# Designing a minibinder for a NUMOD4 domain-containing protein

The target is a NUMOD4 domain-containing protein from Bacteroidales. Its binding site spans helices, strands and loops, mixing aromatic and aliphatic side chains with many arginines and lysines.

Target sequence: MDEIWKDIEGYEGLYQVSNLGRVKFLERKVASGYSAFRVIKEHIVTPRLKRGYHRIRLCKEGSKRFFFVHRLVADAFIPNMENKPTINHKDGIRNNNVVSNLEWATFHEQIVHSYDVLHRKKSMAHLGKFGKYHNRSKAVYQIINDEVIAEFGSIREATRATNINCSSIGRCCRGIQSEAGGYQWKYKEEE

The binder has 63 residues and two helices.

Starting design: GDEDRAFFRELVRRMIDQHRSMAEDVAFRYQNARNAGQRRQALRDARELREVGRLILRLAELL

Every structure and binding outcome here is computed; none is measured. Each trial alters the running best, initially the starting design, and all changes are to binder residues.

## Trial 1: p.Phe7Met, p.Arg14Val, p.Arg20Asn, p.Glu48Lys

Binder Phe7 rests on target Tyr115, Leu118 and His119, and Arg14 touches Leu118 near the positive Arg94 and Lys121. Binder Arg20 and Glu48 meet target Arg51 and Phe107, respectively. What does replacing all four do?

Prediction: Predicted affinity falls sharply. The variant cannot be placed reliably on the target, so no contacts explain the loss.

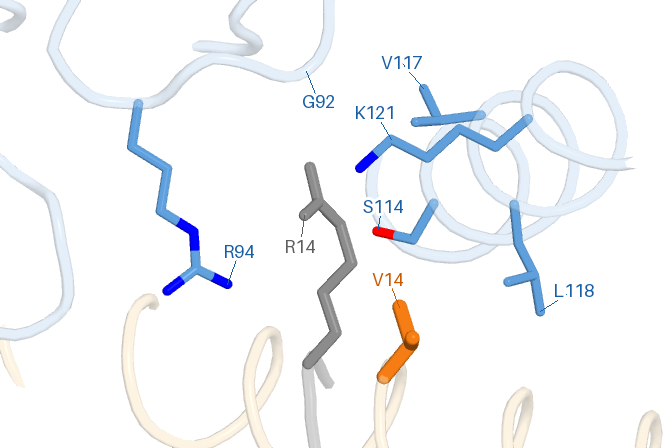
The p.Arg14Val change, with the old side chain gray, the new one orange and target residues, including Arg94, Leu118 and Lys121, blue. The close-ups each come from a single predicted structure, whose polar contacts are dashed; some don't hold up in repeat predictions, and the text doesn't count them.

## Trial 2: p.Gln18His, p.Arg34Tyr, p.Glu48Phe, p.Leu49Val

Binder Gln18 hydrogen-bonds to target Gln110 and Ser114, Arg34 forms a salt bridge with target Glu9, and Glu48 and Leu49 touch target Phe107. How do three rings and a valine fare instead?

Prediction: They are predicted to destabilize the complex greatly. No dependable binding mode emerges, and no single change can be blamed.

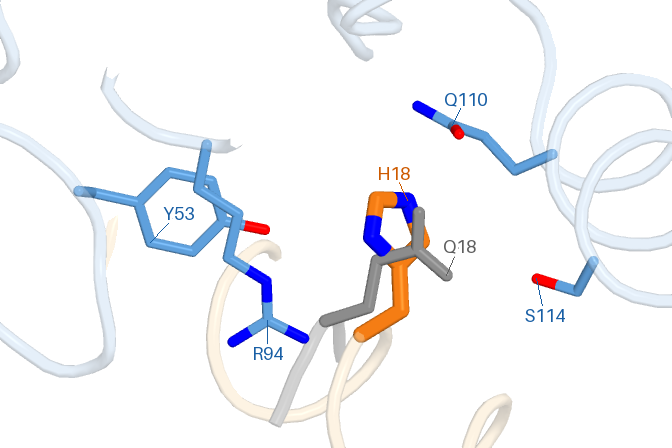
The p.Gln18His change beside target Tyr53, Arg94, Gln110 and Ser114.

## Trial 3: p.Leu11Phe, p.Arg14Asn, p.Asp45Leu, p.Glu48Leu

Binder Leu11 contacts target Ser114, Tyr115 and Leu118, the last shared with binder Arg14. Binder Asp45 and Glu48 touch target Phe107, with Asp45 also reaching Pro85. What follows from enlarging the leucine and removing these charges?

Prediction: Predicted affinity falls steeply. The binder's placement becomes uncertain, leaving the cause open.

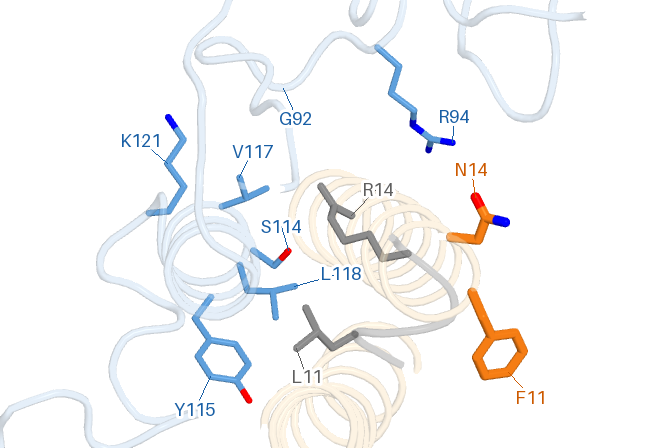
The p.Arg14Asn and p.Leu11Phe changes near target Ser114, Tyr115 and Leu118.

## Trial 4: p.Gln18Val, p.Asp25Met

Binder Gln18 hydrogen-bonds to target Gln110 and Ser114, while Asp25 forms a salt bridge with target Arg71. What happens when both become nonpolar?

Prediction: Predicted affinity rises, and both changes enter the running best. Val18 only grazes the target, but Met25 settles against target Tyr53, Phe68 and His70. Binder Val26 and Phe28 gain contacts with target Phe107 and Arg55, respectively, and Asn32 hydrogen-bonds to the backbone of target Phe66. Flexible methionine fitting among rings plausibly outweighs the lost polar bonds, though neither change is tested alone.

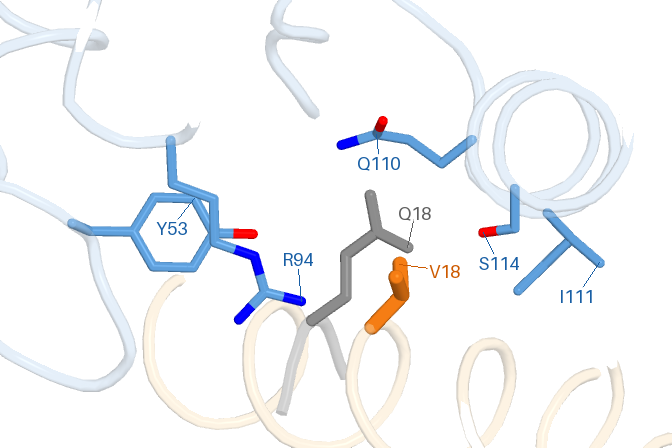
The p.Gln18Val change beside target Gln110, Ile111 and Ser114.

## Trial 5: p.Phe7Leu, p.Ser21Asp

Binder Phe7 now lies against target Tyr115, Leu118, His119 and Lys122, and Ser21 against target Tyr53. How do leucine and aspartate compare?

Prediction: The pair is predicted to destabilize the complex. Asp21 gains salt bridges to target Arg51 and Arg94, but binder Asp17 loses its own to Arg94. Leu7 makes no lasting contact, and binder Leu11 leaves target Leu118. The lost packing may cost more than the new charge pairs return.

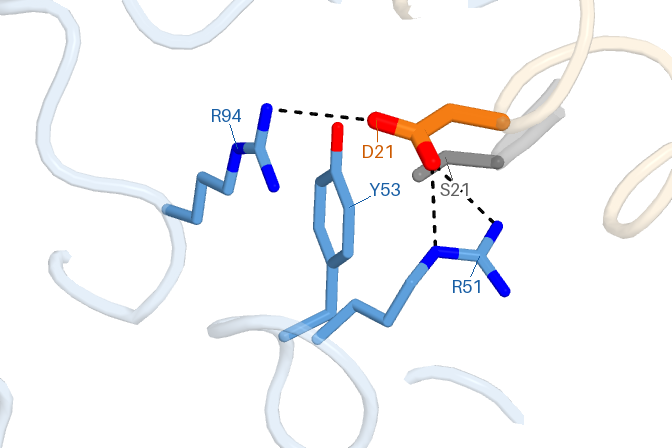
The p.Ser21Asp change among target Arg51, Tyr53 and Arg94.

## Trial 6: p.Ser21Asn, p.Glu61Arg

Binder Ser21 touches target Tyr53, while Glu61, on the binder's second helix, has no regular partner on the target. Do an amide and a charge reversal matter?

Prediction: Predicted affinity is essentially unchanged, so the running best stands. Asn21 keeps the Tyr53 contact and hydrogen-bonds to target Arg51. Binder Met22 gains target Ile111, and Phe7 loses target His119. These shifts may be minor or may cancel.

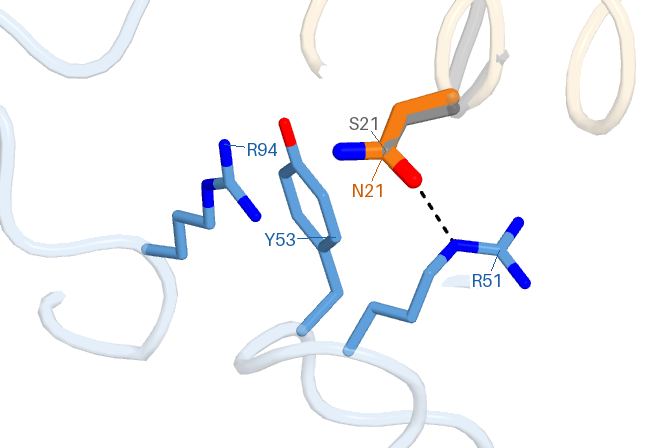
The p.Ser21Asn change among target Arg51, Tyr53 and Arg94.

## Trial 7: p.Met25Val, p.Arg29Gln

Binder Met25 sits among target Tyr53, Phe68 and His70, and Arg29 leans on target Arg71 despite their shared charge. What do shorter, neutral replacements do?

Prediction: Predicted affinity falls markedly, and no convincing complex forms. Valine may be too short to reach the rings, and its branching suits helices poorly, but the glutamine could also contribute.

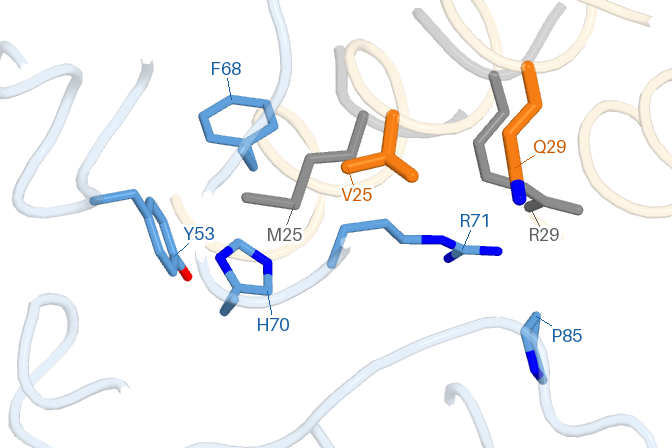
The p.Met25Val and p.Arg29Gln changes near target Tyr53, Phe68, His70 and Arg71.

## Trial 8: p.Phe7Asn, p.Glu10Ile, p.Arg34Asn, p.Asp45Leu

Binder Phe7 covers the patch around target Tyr115, and Glu10 touches target Leu118. Binder Arg34 pairs with target Glu9, and Asp45 meets target Phe107. How does the complex respond to these scattered changes?

Prediction: They are predicted to destabilize it severely. The binder has no trustworthy placement; losing the Phe7 ring is one possible cause among several.

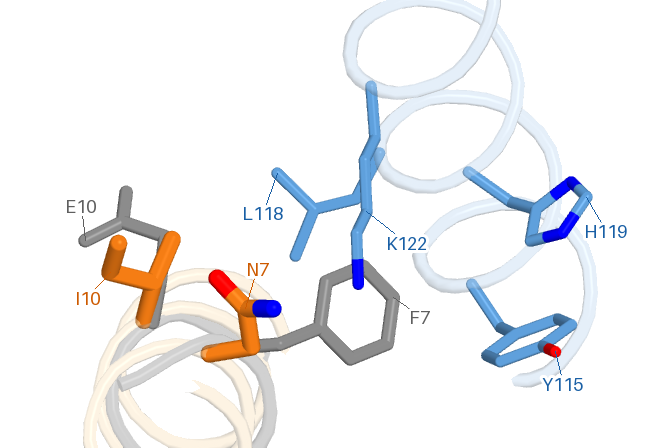
The p.Phe7Asn and p.Glu10Ile changes, overlaid on the running best's pose, near target Tyr115, Leu118 and Lys122.

## Trial 9: p.Phe7Glu, p.Gln31Asp

Binder Phe7 contacts the target's Tyr115 patch, including Lys122, and Gln31 hydrogen-bonds through its backbone to target Arg65. Do acids suit these positions beside positive residues?

Prediction: Predicted affinity falls a long way, and the binding geometry is unresolved. Nearby opposite charges may be a poor substitute for aromatic packing.

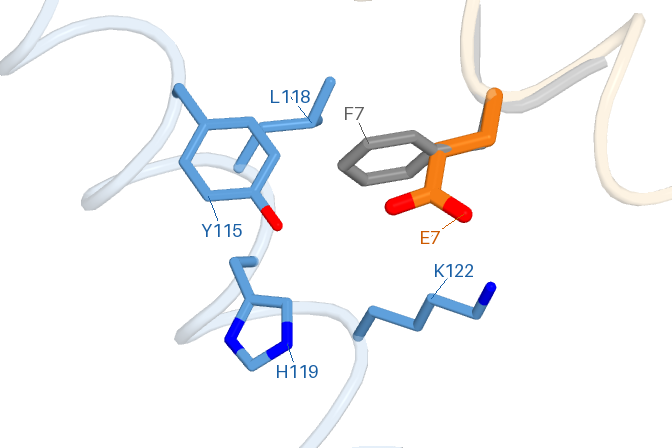
The p.Phe7Glu change, overlaid on the running best's pose, near target Tyr115, Leu118, His119 and Lys122.

## Trial 10: p.Phe7Arg, p.Gln31Arg

Again binder Phe7 starts on the target's Tyr115 patch, and Gln31 at target Arg65. What if both become arginine?

Prediction: This is predicted to destabilize the complex strongly. Neither arginine holds a target contact. Binder Asn32 loses target Phe66 and Phe67, bonding to Arg65 instead. Repulsion from target Lys122 and Arg65 may compound the loss of the ring.

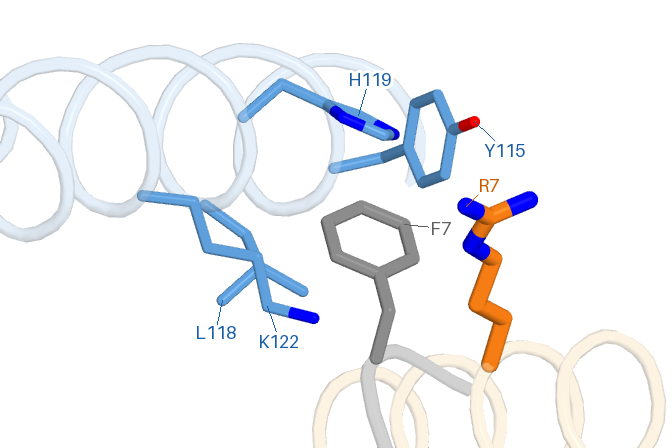
The p.Phe7Arg change near target Tyr115, Leu118, His119 and Lys122.

## Trial 11: p.Ala6Glu, p.Arg14Ala, p.Ser21Asn, p.Phe28Leu

Binder Ala6 has no consistent target contact, and Arg14 touches target Ser114 and Val117 near the positive Lys121. Binder Ser21 meets target Tyr53, while Phe28 contacts target Arg55, Phe66 and Phe68. What does this combination do?

Prediction: Predicted affinity rises substantially, and all four changes join the running best. Leu28 fits against target Phe66, Phe67 and Phe68, and Asn21 hydrogen-bonds to target Arg51. Ala14 just brushes target Ser114, and Glu6 finds no lasting partner. Less repulsion at position 14 and a better fit at 28 are plausible reasons. Asn21 brings no net gain in trial 6, so it probably does not explain this result alone.

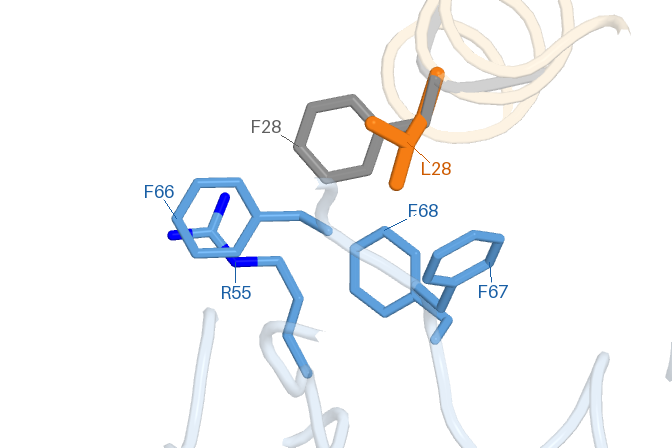
The p.Phe28Leu change beside target Arg55, Phe66, Phe67 and Phe68.

## Trial 12: p.Phe7Met, p.Met15Tyr, p.Arg20Trp, p.Met25Leu

Binder Phe7 contacts target Tyr115, Leu118 and Lys122, and Met25 contacts target Tyr53, Phe68 and His70. Binder Met15 and Arg20 touch target Ile111 and Arg51, respectively. How does this set of largely hydrophobic replacements fare?

Prediction: Predicted affinity falls heavily. Tyr15 and Trp20 keep their predecessors' partners, but Met7 retains only Tyr115, and Leu25 trades target Tyr53 and His70 for Arg71 and Thr86. Binder Leu11 also loses its packing, and Asn21 its hydrogen bond. Shape seems to matter beyond hydrophobicity.

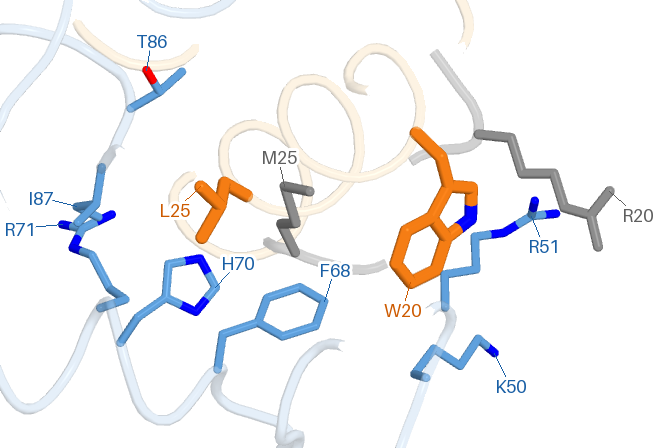
The p.Met25Leu and p.Arg20Trp changes near target Arg51, Phe68, Arg71 and Thr86.

## Trial 13: p.Asp17Tyr, p.Asn21Leu

Binder Asp17 forms a salt bridge with target Arg94, while Asn21 hydrogen-bonds to target Arg51 and touches Tyr53. What do less polar side chains do here?

Prediction: They are predicted to destabilize the complex greatly. Tyr17 lies against Arg94 and hydrogen-bonds to it, Leu21 touches Arg51 and Tyr53, and binder Glu24 loses its salt bridge to target Lys50. The added packing probably cannot replace the lost polar interactions.

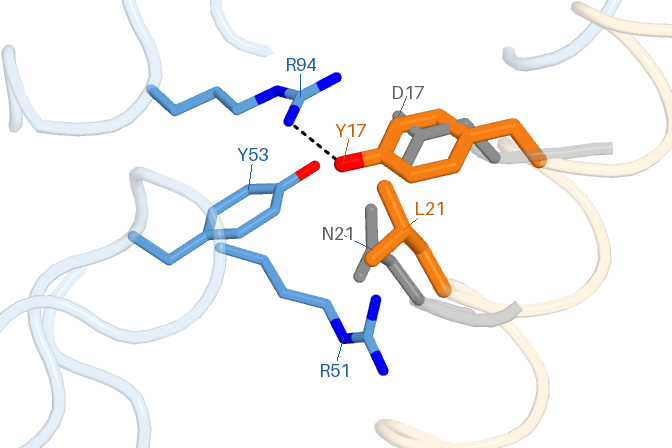
The p.Asn21Leu and p.Asp17Tyr changes among target Arg51, Tyr53 and Arg94.

## Trial 14: p.Arg29Ala, p.Leu49Ile

Binder Arg29 lies against the like-charged target Arg71, and Leu49 against target Phe107. What comes of trimming one and reshaping the other?

Prediction: Predicted affinity falls sharply. Ile49 keeps Phe107, but Ala29 scarcely reaches Arg71. Binder Met25 loses target Tyr53, and Leu28 loses target Phe67. Arg29 may help seat the helix despite its charge, although its effect is not isolated.

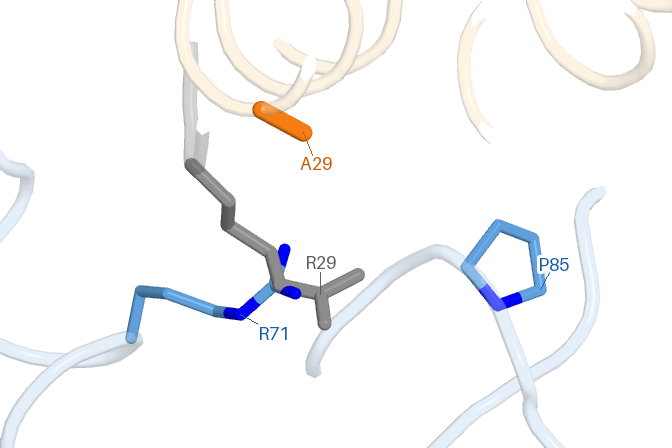
The p.Arg29Ala change near target Arg71 and Pro85.

## Trial 15: p.Arg34Asn, p.Asp45Tyr

Arg34, in the binder's loop, touches target Gly10 and forms a salt bridge with target Glu9. Binder Asp45 touches target Phe107. How do neutral replacements compare?

Prediction: Predicted affinity falls. Asn34 hydrogen-bonds to target Arg65, which loses its bond to binder Gln31, and Tyr45 contacts target Pro85 and Phe107. These gains apparently do not repay the lost loop salt bridge.

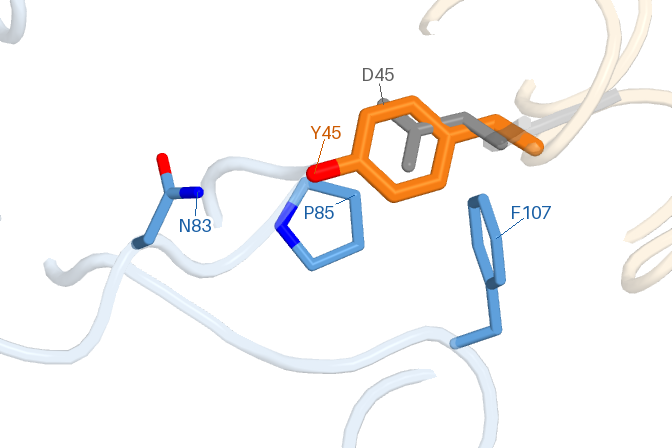
The p.Asp45Tyr change beside target Asn83, Pro85 and Phe107.

## Trial 16: p.Met22Asp, p.Glu48Leu

Binder Met22 nestles among target Thr86, Phe107, Gln110 and Ile111, and binder Glu48 also touches Phe107. What if the nonpolar and acidic positions exchange character?

Prediction: The exchange is predicted to destabilize the complex severely. Leu48 keeps Phe107, while Asp22 hydrogen-bonds to Thr86 but no longer reaches Gln110 or Ile111. Binder Met25 loses target Tyr53, and Val26 loses target Phe107. Placing a short, charged side chain in this largely nonpolar spot is probably costly.

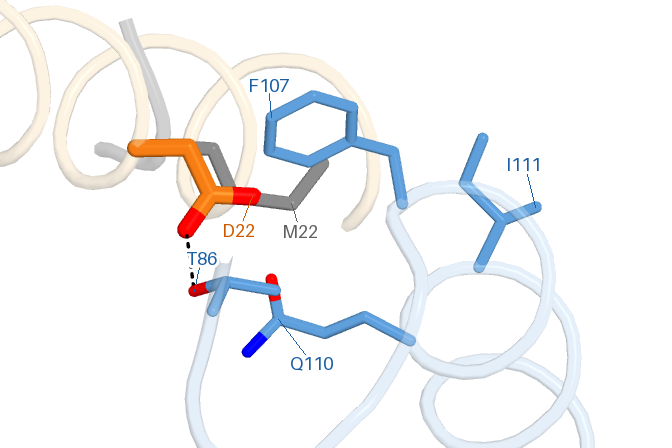
The p.Met22Asp change among target Thr86, Phe107, Gln110 and Ile111.

## Trial 17: p.Arg29Asp, p.Gln31Asp

Binder Arg29 rests on target Arg71, and the backbone of binder Gln31 bonds to target Arg65. What happens when acids face these arginines?

Prediction: Predicted affinity falls. Asp29 forms a salt bridge with Arg71 and Asp31 keeps the backbone bond, but binder Met25 loses target Tyr53 and Leu28 loses target Phe67. The same losses accompany Ala29, suggesting that a long side chain here supports neighbouring packing.

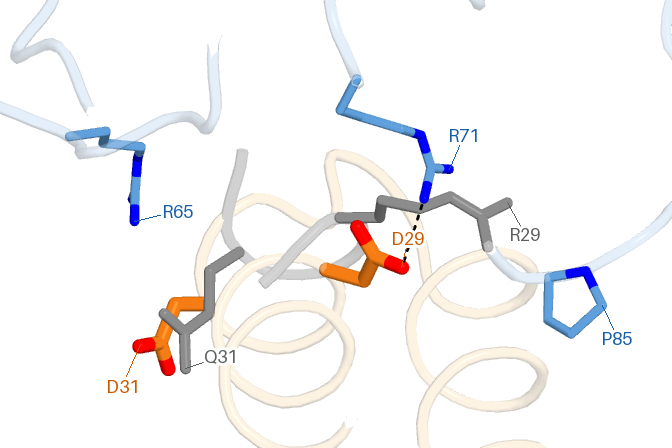
The p.Arg29Asp and p.Gln31Asp changes near target Arg65, Arg71 and Pro85.

## The resulting design

The best design overall comes from trial 11, with predicted affinity far above the start. It carries p.Gln18Val and p.Asp25Met from trial 4, plus p.Ala6Glu, p.Arg14Ala, p.Ser21Asn and p.Phe28Leu.

Final sequence: GDEDREFFRELVRAMIDVHRNMAEMVALRYQNARNAGQRRQALRDARELREVGRLILRLAELL

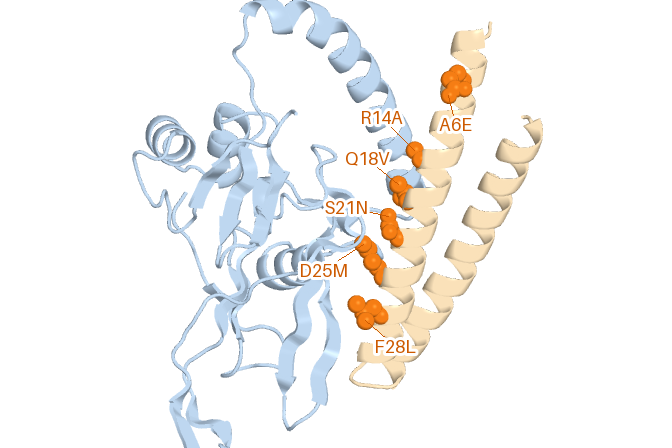
The final complex, with the target pale blue, the binder pale orange and side chains that differ from the start as orange spheres.

## What this target wants from a binder

The predictions favor an interface carried mainly by the binder's first helix, though preferences at single positions are inferred from grouped changes. Its nonpolar face puts aromatic Phe7 and aliphatic Leu11 on target Tyr115 and Leu118, Met22 on target Phe107 and Ile111, flexible Met25 among target Tyr53, Phe68 and His70, and Leu28 along target Phe66 to Phe68. The second helix adds packing around target Phe107.

Around that face, the predictions favor complementary polar groups: binder Asp17 at target Arg94, Asn21 at target Arg51, Glu24 at target Lys50, Arg51 and Arg55, and Arg34 at target Glu9. A small, neutral side chain appears sufficient at binder position 14.

They disfavor variants that replace binder Phe7, charge position 22, put a branched side chain at 25, shorten Arg29, or give up the salt bridges of Asp17 or Arg34. Above all, they favor keeping well-fitted packing over gaining a salt bridge at its expense.